Designing a minibinder for an acyl-CoA thioesterase

The target is an acyl-CoA thioesterase from Actinomycetota.

Target sequence: MGGVCSQPAVPQADGWFSWQLRVGFAETDAQRIVHHAEYLVYMEEARCELVRALGVPYKLLEERGVNLVVTRADLIYKAPAVYDDLLRVRTRVGCVRSREVVFEYRIEHADSGRLLVEGVTQHVFVDRDLKAIRAPEWAVSALVHINSD

Starting binder sequence: GEITVEAKSLEDVREVIREVLASYHPDNIRVRIDYPYDEDGKTLRVKIEVELKDGSVEYYYVIVRLKSQ

Predicted structure:
Amino acid sequence: MGGVCSQPAVPQADGWFSWQLRVGFAETDAQRIVHHAEYLVYMEEARCELVRALGVPYKLLEERGVNLVVTRADLIYKAPAVYDDLLRVRTRVGCVRSREVVFEYRIEHADSGRLLVEGVTQHVFVDRDLKAIRAPEWAVSALVHINSD
Amino acid sequence: GEITVEAKSLEDVREVIREVLASYHPDNIRVRIDYPYDEDGKTLRVKIEVELKDGSVEYYYVIVRLKSQ
Repeated sequence: MGGVCSQPAVPQADGWFSWQLRVGFAETDAQRIVHHAEYLVYMEEARCELVRALGVPYKLLEERGVNLVVTRADLIYKAPAVYDDLLRVRTRVGCVRSREVVFEYRIEHADSGRLLVEGVTQHVFVDRDLKAIRAPEWAVSALVHINSD
Repeated sequence: GEITVEAKSLEDVREVIREVLASYHPDNIRVRIDYPYDEDGKTLRVKIEVELKDGSVEYYYVIVRLKSQ
């Protein structure tokens, strides 16, 4: 398995979805602390599962000639995770604009609920030539169904 | 501190980000990464901004030289 398929994202209140992972050795330094950059990978995996749960998995987007390209990431690191921690990544669609979508993230220790990292990513919808396009209506409909209020 | 690093591809940018962030302690920092989408198409300049606990900000620029396709 490709490491991203261990479980689906589970819906929660206010548009949040919950996804879990166990920290492995490969993600940690000699002191067993997770490298800062690994949280970008955790966020990407959780985002993939979020959009799958919303009915627009990345594979479907790609089949329809659409990709999401990251243009910004903003992370606040509050406390480290270590080897063998069980992490809960909460992910939500923040907003969808004409050509872009924003996702929000909260990464916690699953057992204690301690907040480790807050994150936001911004993405542009592009075609197969990597040219910016309007977000397709079918994608927008899927992404904003919870946040229409 | 501003530092400029050259990368040969977008894949190399991930490794540069890892190296930059590895030099910081694991808590109480804020990291912003801008991936300018519509820069001239031949050169991408990824900006990494690290805000430390004391409010000081360190900047890194990664220059990505993309081959024409």

All structures here are computed, and effects on binding are judged from those models rather than measured.

1. Against the target, Y to P at position 35 with Y to Q at position 37 makes for a far worse predicted binder than the start. Binder Y35 pairs its backbone with target T71, and loop residue Y37 rests on target V69, V126 and L130. The variant cannot be placed reliably, but proline lacks an amide hydrogen and may break the strand pairing, while glutamine offers less nonpolar surface.

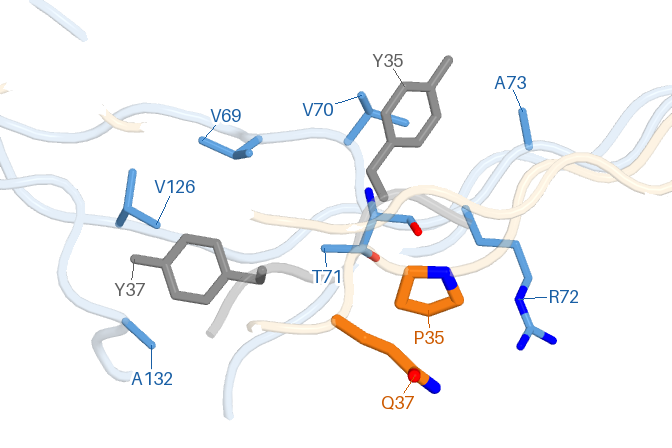
Y to P at position 35 and Y to Q at position 37, overlaid on the earlier pose, with old side chains gray, new ones orange and target residues, including T71 and V126, blue. Dashes in these pictures mark polar contacts in a single prediction; only those that persist from model to model count as bonds in the text.

2. For binding to the target, Y to F at position 24, I to L at position 33 and D to T at position 34 are together predicted to be neutral. Binder L33 gains contact with target L40 and A73, T34 gives up a salt bridge to target R72, and position 24 stays peripheral. Gain and loss may cancel, and the starting design is kept.

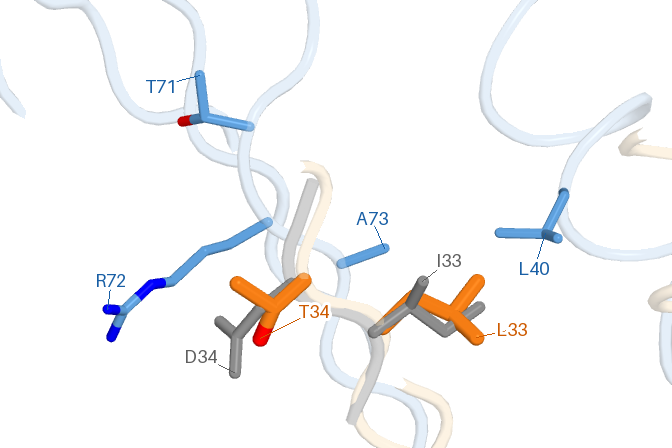
I to L at position 33 and D to T at position 34, beside target L40, R72 and A73.

3. V to H at position 31 with Y to L at position 35 is expected to lower affinity sharply. Both strand positions keep their backbone bonds, and binder H31 adds a hydrogen bond to target Y77. However, L35 loses tyrosine's packing against target V70 and R72, and binder N28 no longer pairs with Y77. Either the lost ring or a polar group in a nonpolar site could be responsible.

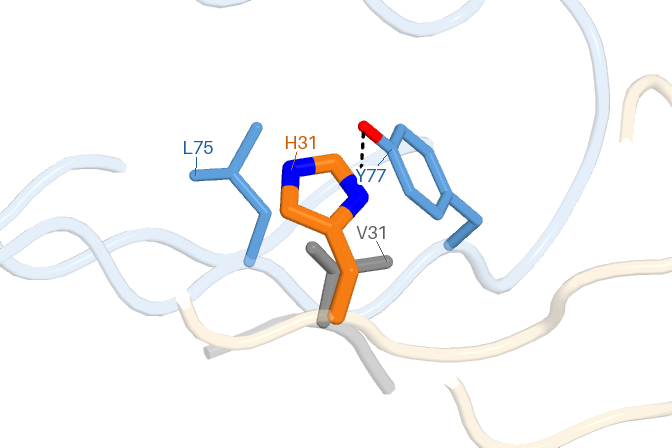
V to H at position 31, beside target L75 and Y77.

4. H to P at position 25 with P to F at position 26 makes for a better binder in the model. In this loop, the old P26 touches target I33 and P80, whereas F26 settles among target H36, Y39, Y77, A79 and P80. Binder P25 retains a backbone hydrogen bond to H36. Filling the aromatic pocket plausibly helps, though neither mutation is tested alone. Both are carried forward.

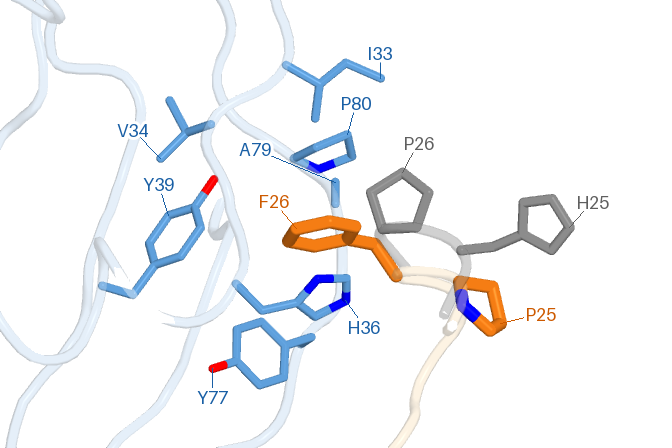
H to P at position 25 and P to F at position 26, with target H36, Y39, Y77 and P80.

5. For predicted binding, A to Q at position 22 with F to M at position 26 is neutral, and neither is adopted. Helix position 22 makes no lasting contact either way. Binder M26 lies against target I33, H36 and P80, and binder R30 regains a salt bridge to target D74. A flexible hydrophobic side chain can apparently stand in for the ring.

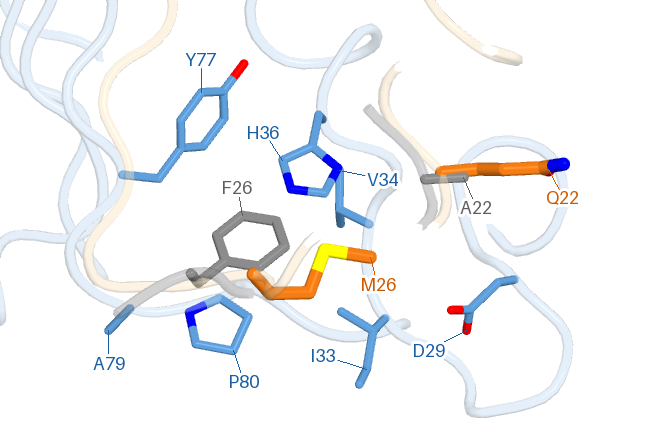
A to Q at position 22 and F to M at position 26, with target I33, H36 and P80.

6. I to D at position 29 with R to T at position 30 is expected to lower affinity. Binder D29 keeps the strand's backbone pairing with target Y77 but loses the packing against it, and the short T30 only grazes target I76. The salt bridge from binder R32 to target D74 also goes. This stretch seems to need nonpolar cover, which even arginine's long stem can supply.

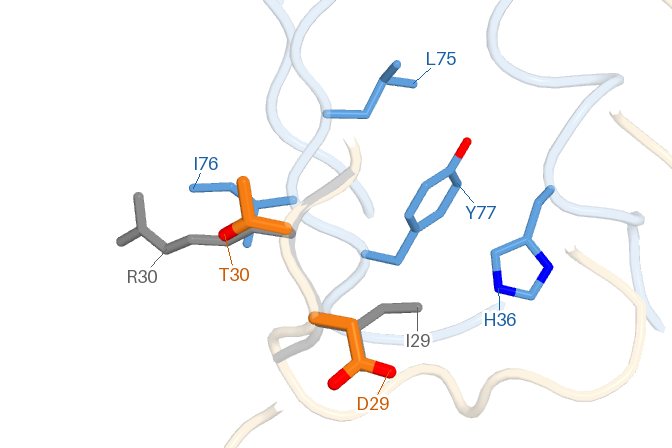
I to D at position 29 and R to T at position 30, beside target I76 and Y77.

7. Y to F at position 24, F to Y at position 26 and V to K at position 31 make for a much worse predicted binder. No dependable complex emerges. In the best design so far, binder F26 and V31 both lean on target Y77, so an added hydroxyl or a charge may be hard to bury there.

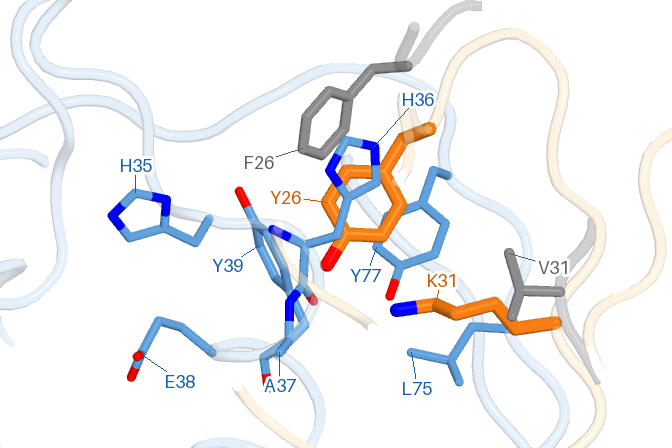
F to Y at position 26 and V to K at position 31, overlaid on the earlier pose near target H36, Y39 and Y77.

8. For modelled binding, L to Y at position 21 with Y to F at position 24 is strongly detrimental. Binder Y21 reaches from the helix to target A37 and hydrogen bonds to target Y77, yet the backbone at binder positions 24 and 25 lets go of target H36. The larger residue may displace the neighboring loop.

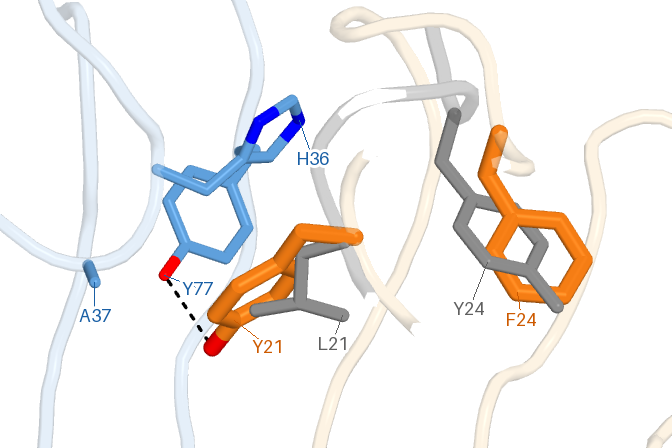
L to Y at position 21 and Y to F at position 24, with target H36, A37 and Y77.

9. R to E at position 18, I to D at position 33 and Y to E at position 37 are expected to lower affinity greatly. The variant has no trustworthy placement, so only the old contacts offer clues. Binder R18 forms a salt bridge with target E38, which glutamate would probably repel. Binder I33 meets target L40, and Y37 meets target V124, V126 and A132, all poor neighbors for a carboxylate.

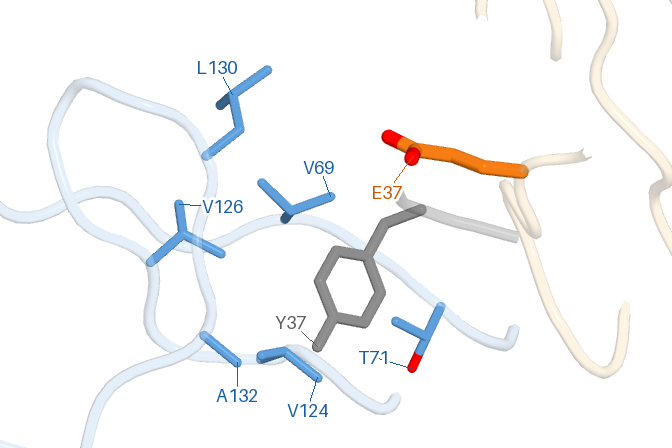
Y to E at position 37, overlaid on the earlier pose near target V124, V126 and A132.

10. R to I at position 32 with I to V at position 33 makes for an essentially unchanged binder in the prediction, and is not kept. Binder I32 still touches target R72 and D74, shedding both a like-charge approach to the first and a salt bridge to the second. Binder R30 takes over that bridge, perhaps compensating. The smaller V33 loses target L40 but preserves its backbone pairing.

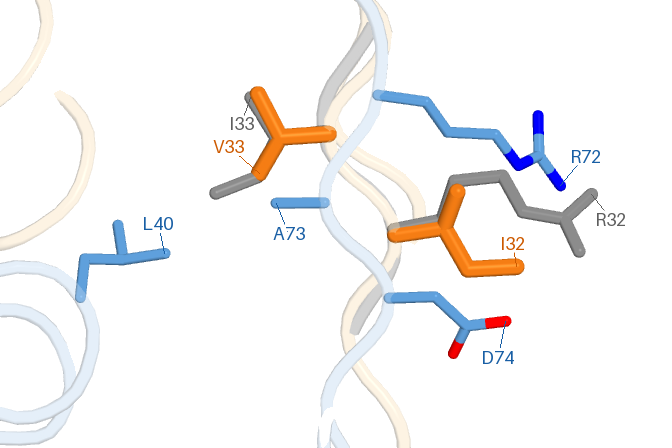
R to I at position 32 and I to V at position 33, with target L40, R72 and D74.

11. For binding, T to F at position 4, R to Q at position 18 and I to L at position 29 are predicted to be beneficial. Binder Q18 trades the salt bridge with target E38 for hydrogen bonds to the backbone of target H36 and A37. Binder L29 holds target Y77 as isoleucine does, and F4 has no stable target contact. An amide may suit the start of this target helix, but its contribution is not isolated. All three are carried forward.

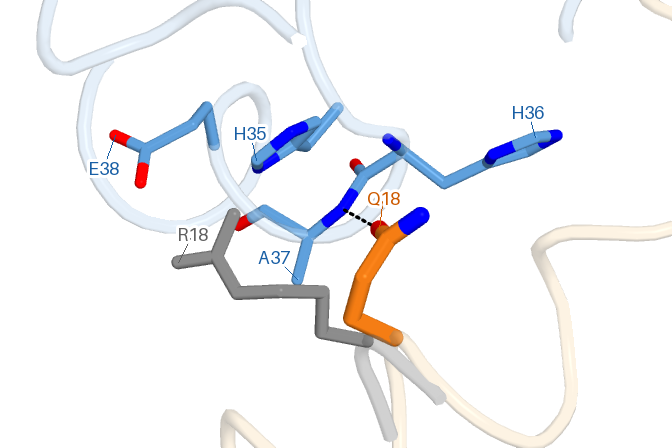
R to Q at position 18, with target H35, H36, A37 and E38.

12. A to D at position 22 with Y to H at position 24 is expected to lower affinity. Binder D22 gains hydrogen bonds to target H35 and H36, but binder positions 18 and 24 lose theirs to H36, and the helix loses packing against target L40 and V41. The new bonds may come at the expense of the helix's overall fit.

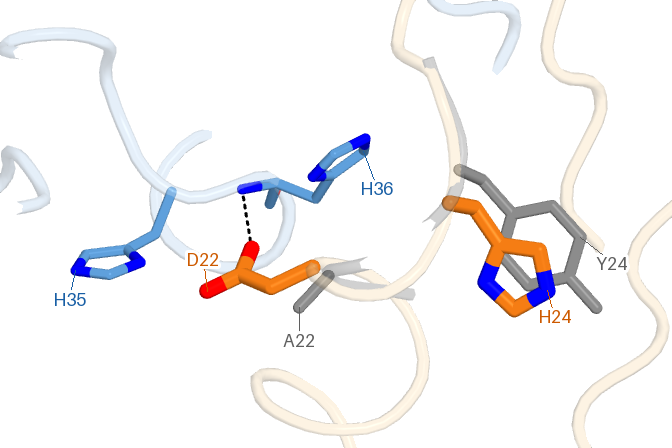
A to D at position 22 and Y to H at position 24, beside target H35 and H36.

13. F to Y at position 26, L to A at position 29 and I to D at position 33 make for a far worse computed binder. Its position on the target is uncertain. Alanine would remove leucine's packing against target Y77, tyrosine would bring a hydroxyl into the aromatic pocket, and aspartate would put a charge where the strand pairs with target A73. Any of these might contribute.

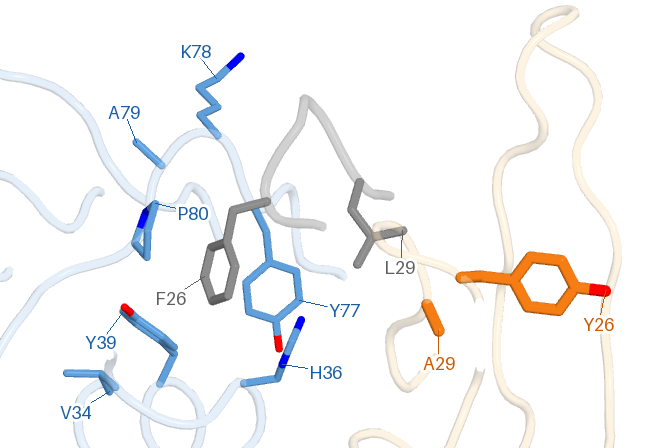
F to Y at position 26 and L to A at position 29, overlaid on the earlier pose near target Y39, Y77 and P80.

14. For predicted binding, I to L at position 17 with Y to W at position 35 is detrimental. Binder L17 still meets target L40, while W35 keeps tyrosine's contacts with target V70 and T71 and extends to R72 and A73. The contacts do not explain the decline.

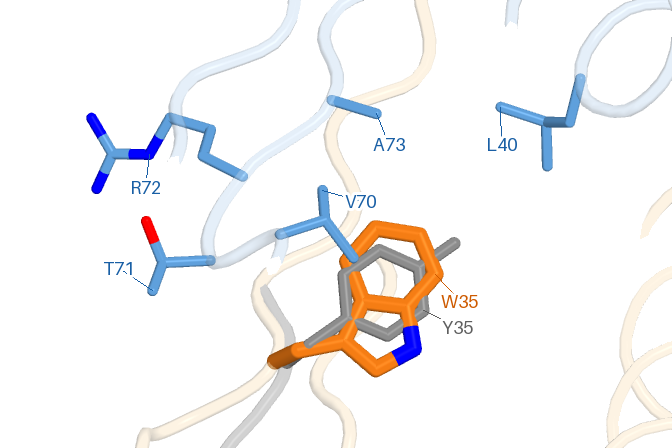
Y to W at position 35, with target V70, T71, R72 and A73.

15. A to D at position 22, D to E at position 27 and K to R at position 47 are expected to leave affinity about intact, and are not adopted. Binder D22 bonds to target H35 as Q18 loses its hold on target H36, while positions 27 and 47 make little or no contact. Tolerance of D22 here suggests that the loss in variant 12 involves position 24.

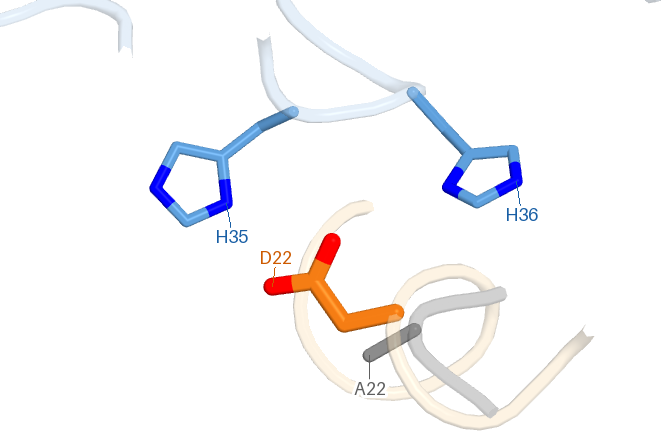
A to D at position 22, beside target H35 and H36.

16. V to L at position 13 with N to G at position 28 makes for a binder predicted to roughly match the best design so far, which stays. Binder position 13 has no regular partner on the target. G28 loses a hydrogen bond to target K78 but still pairs with target Y77, suggesting that the backbone matters more than the side chain here.

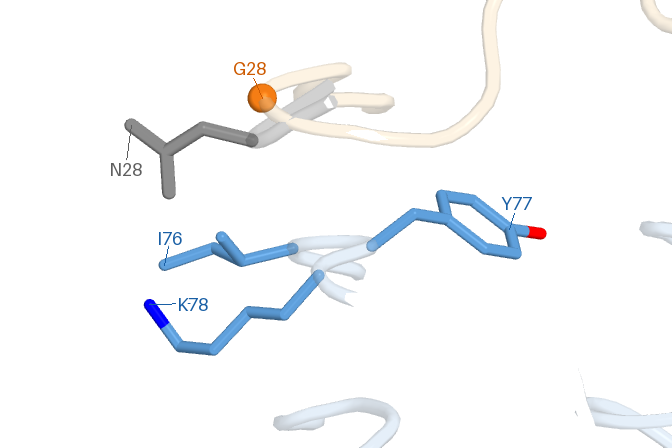
N to G at position 28, with target I76, Y77 and K78.

17. For binding in the model, L to F at position 21 with Y to Q at position 24 is severely detrimental. Binder F21 still touches target H36, but both mutated positions lose their backbone hydrogen bonds to it. As in variant 8, a ring at 21 may be too bulky, although position 24 changes in both cases.

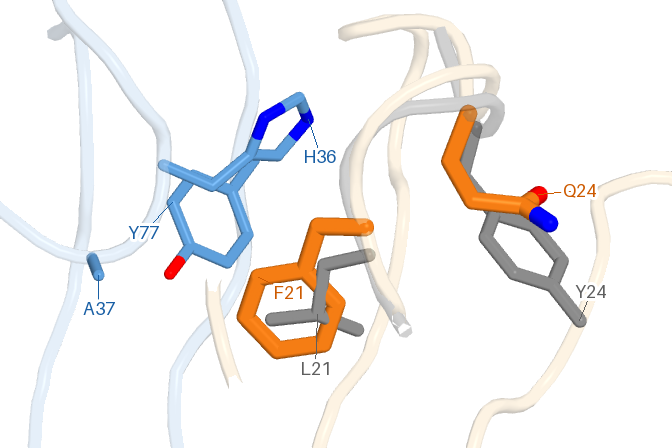
L to F at position 21 and Y to Q at position 24, with target H36, A37 and Y77.

18. Q to L at position 18, L to Q at position 21 and L to Y at position 29 are expected to lower affinity steeply. Binder Q21 and Y29 gain hydrogen bonds to target Y77 and H36, respectively. Leucine at 18, however, cannot reproduce glutamine's bonds to the target backbone, and the helix loses contact with target L40 and V41. The added polar contacts apparently fail to offset a poorly seated helix.

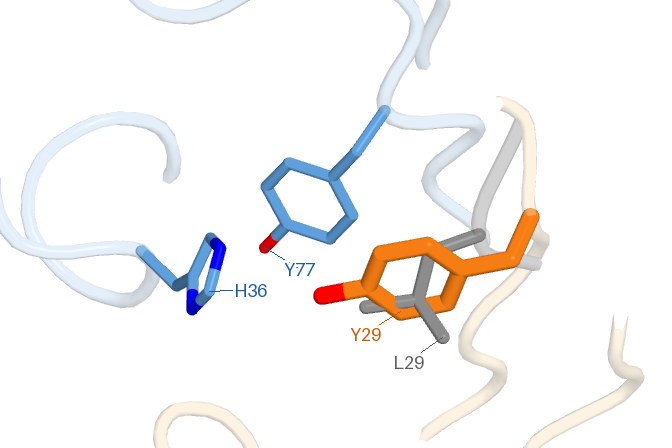
L to Y at position 29, beside target H36 and Y77.

The best design overall is variant 11, which carries F4, Q18, P25, F26 and L29. Its interface is modelled with confidence, and it is predicted to bind far better than the start.

Final binder sequence: GEIFVEAKSLEDVREVIQEVLASYPFDNLRVRIDYPYDEDGKTLRVKIEVELKDGSVEYYYVIVRLKSQ

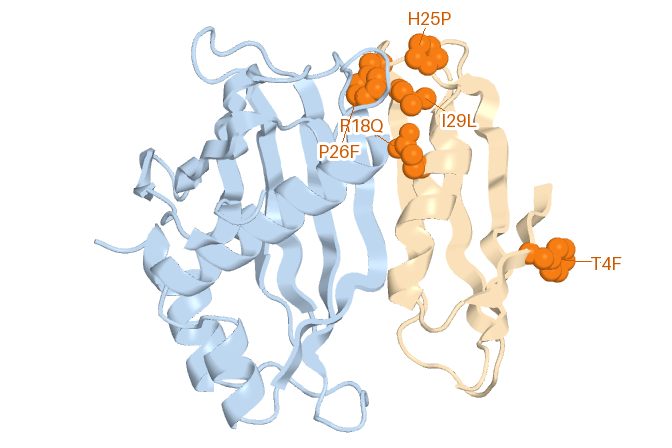
The final complex, with the target pale blue, the binder pale orange and side chains that differ from the start as orange spheres.

The predictions favor a binder whose strand, from position 28 to 35, pairs with the backbone of target Y77, L75, A73 and T71. Along that strand they favor aliphatic side chains at 29, 31 and 33, the first two covering target Y77. Tyrosines at binder positions 35 and 37 complete this edge, the latter on the nonpolar patch around target V124 and V126. The salt bridges from binder positions 32 and 34 appear replaceable when other contacts compensate.

Around target H36, the models favor a large hydrophobic residue at binder position 26, either phenylalanine or methionine, preceded by proline. They also favor glutamine at 18 to engage the target backbone, with leucine at 21 and tyrosine at 24 retained.

The changes to avoid are inferred from combined mutations: charged or polar residues at binder positions 29, 31 and 33, replacement of the tyrosines at 35 and 37, and aromatic or polar substitutes at 21. Extra hydrogen bonds bring no predicted gain in variants that also loosen the helix's packing or the strand's pairing.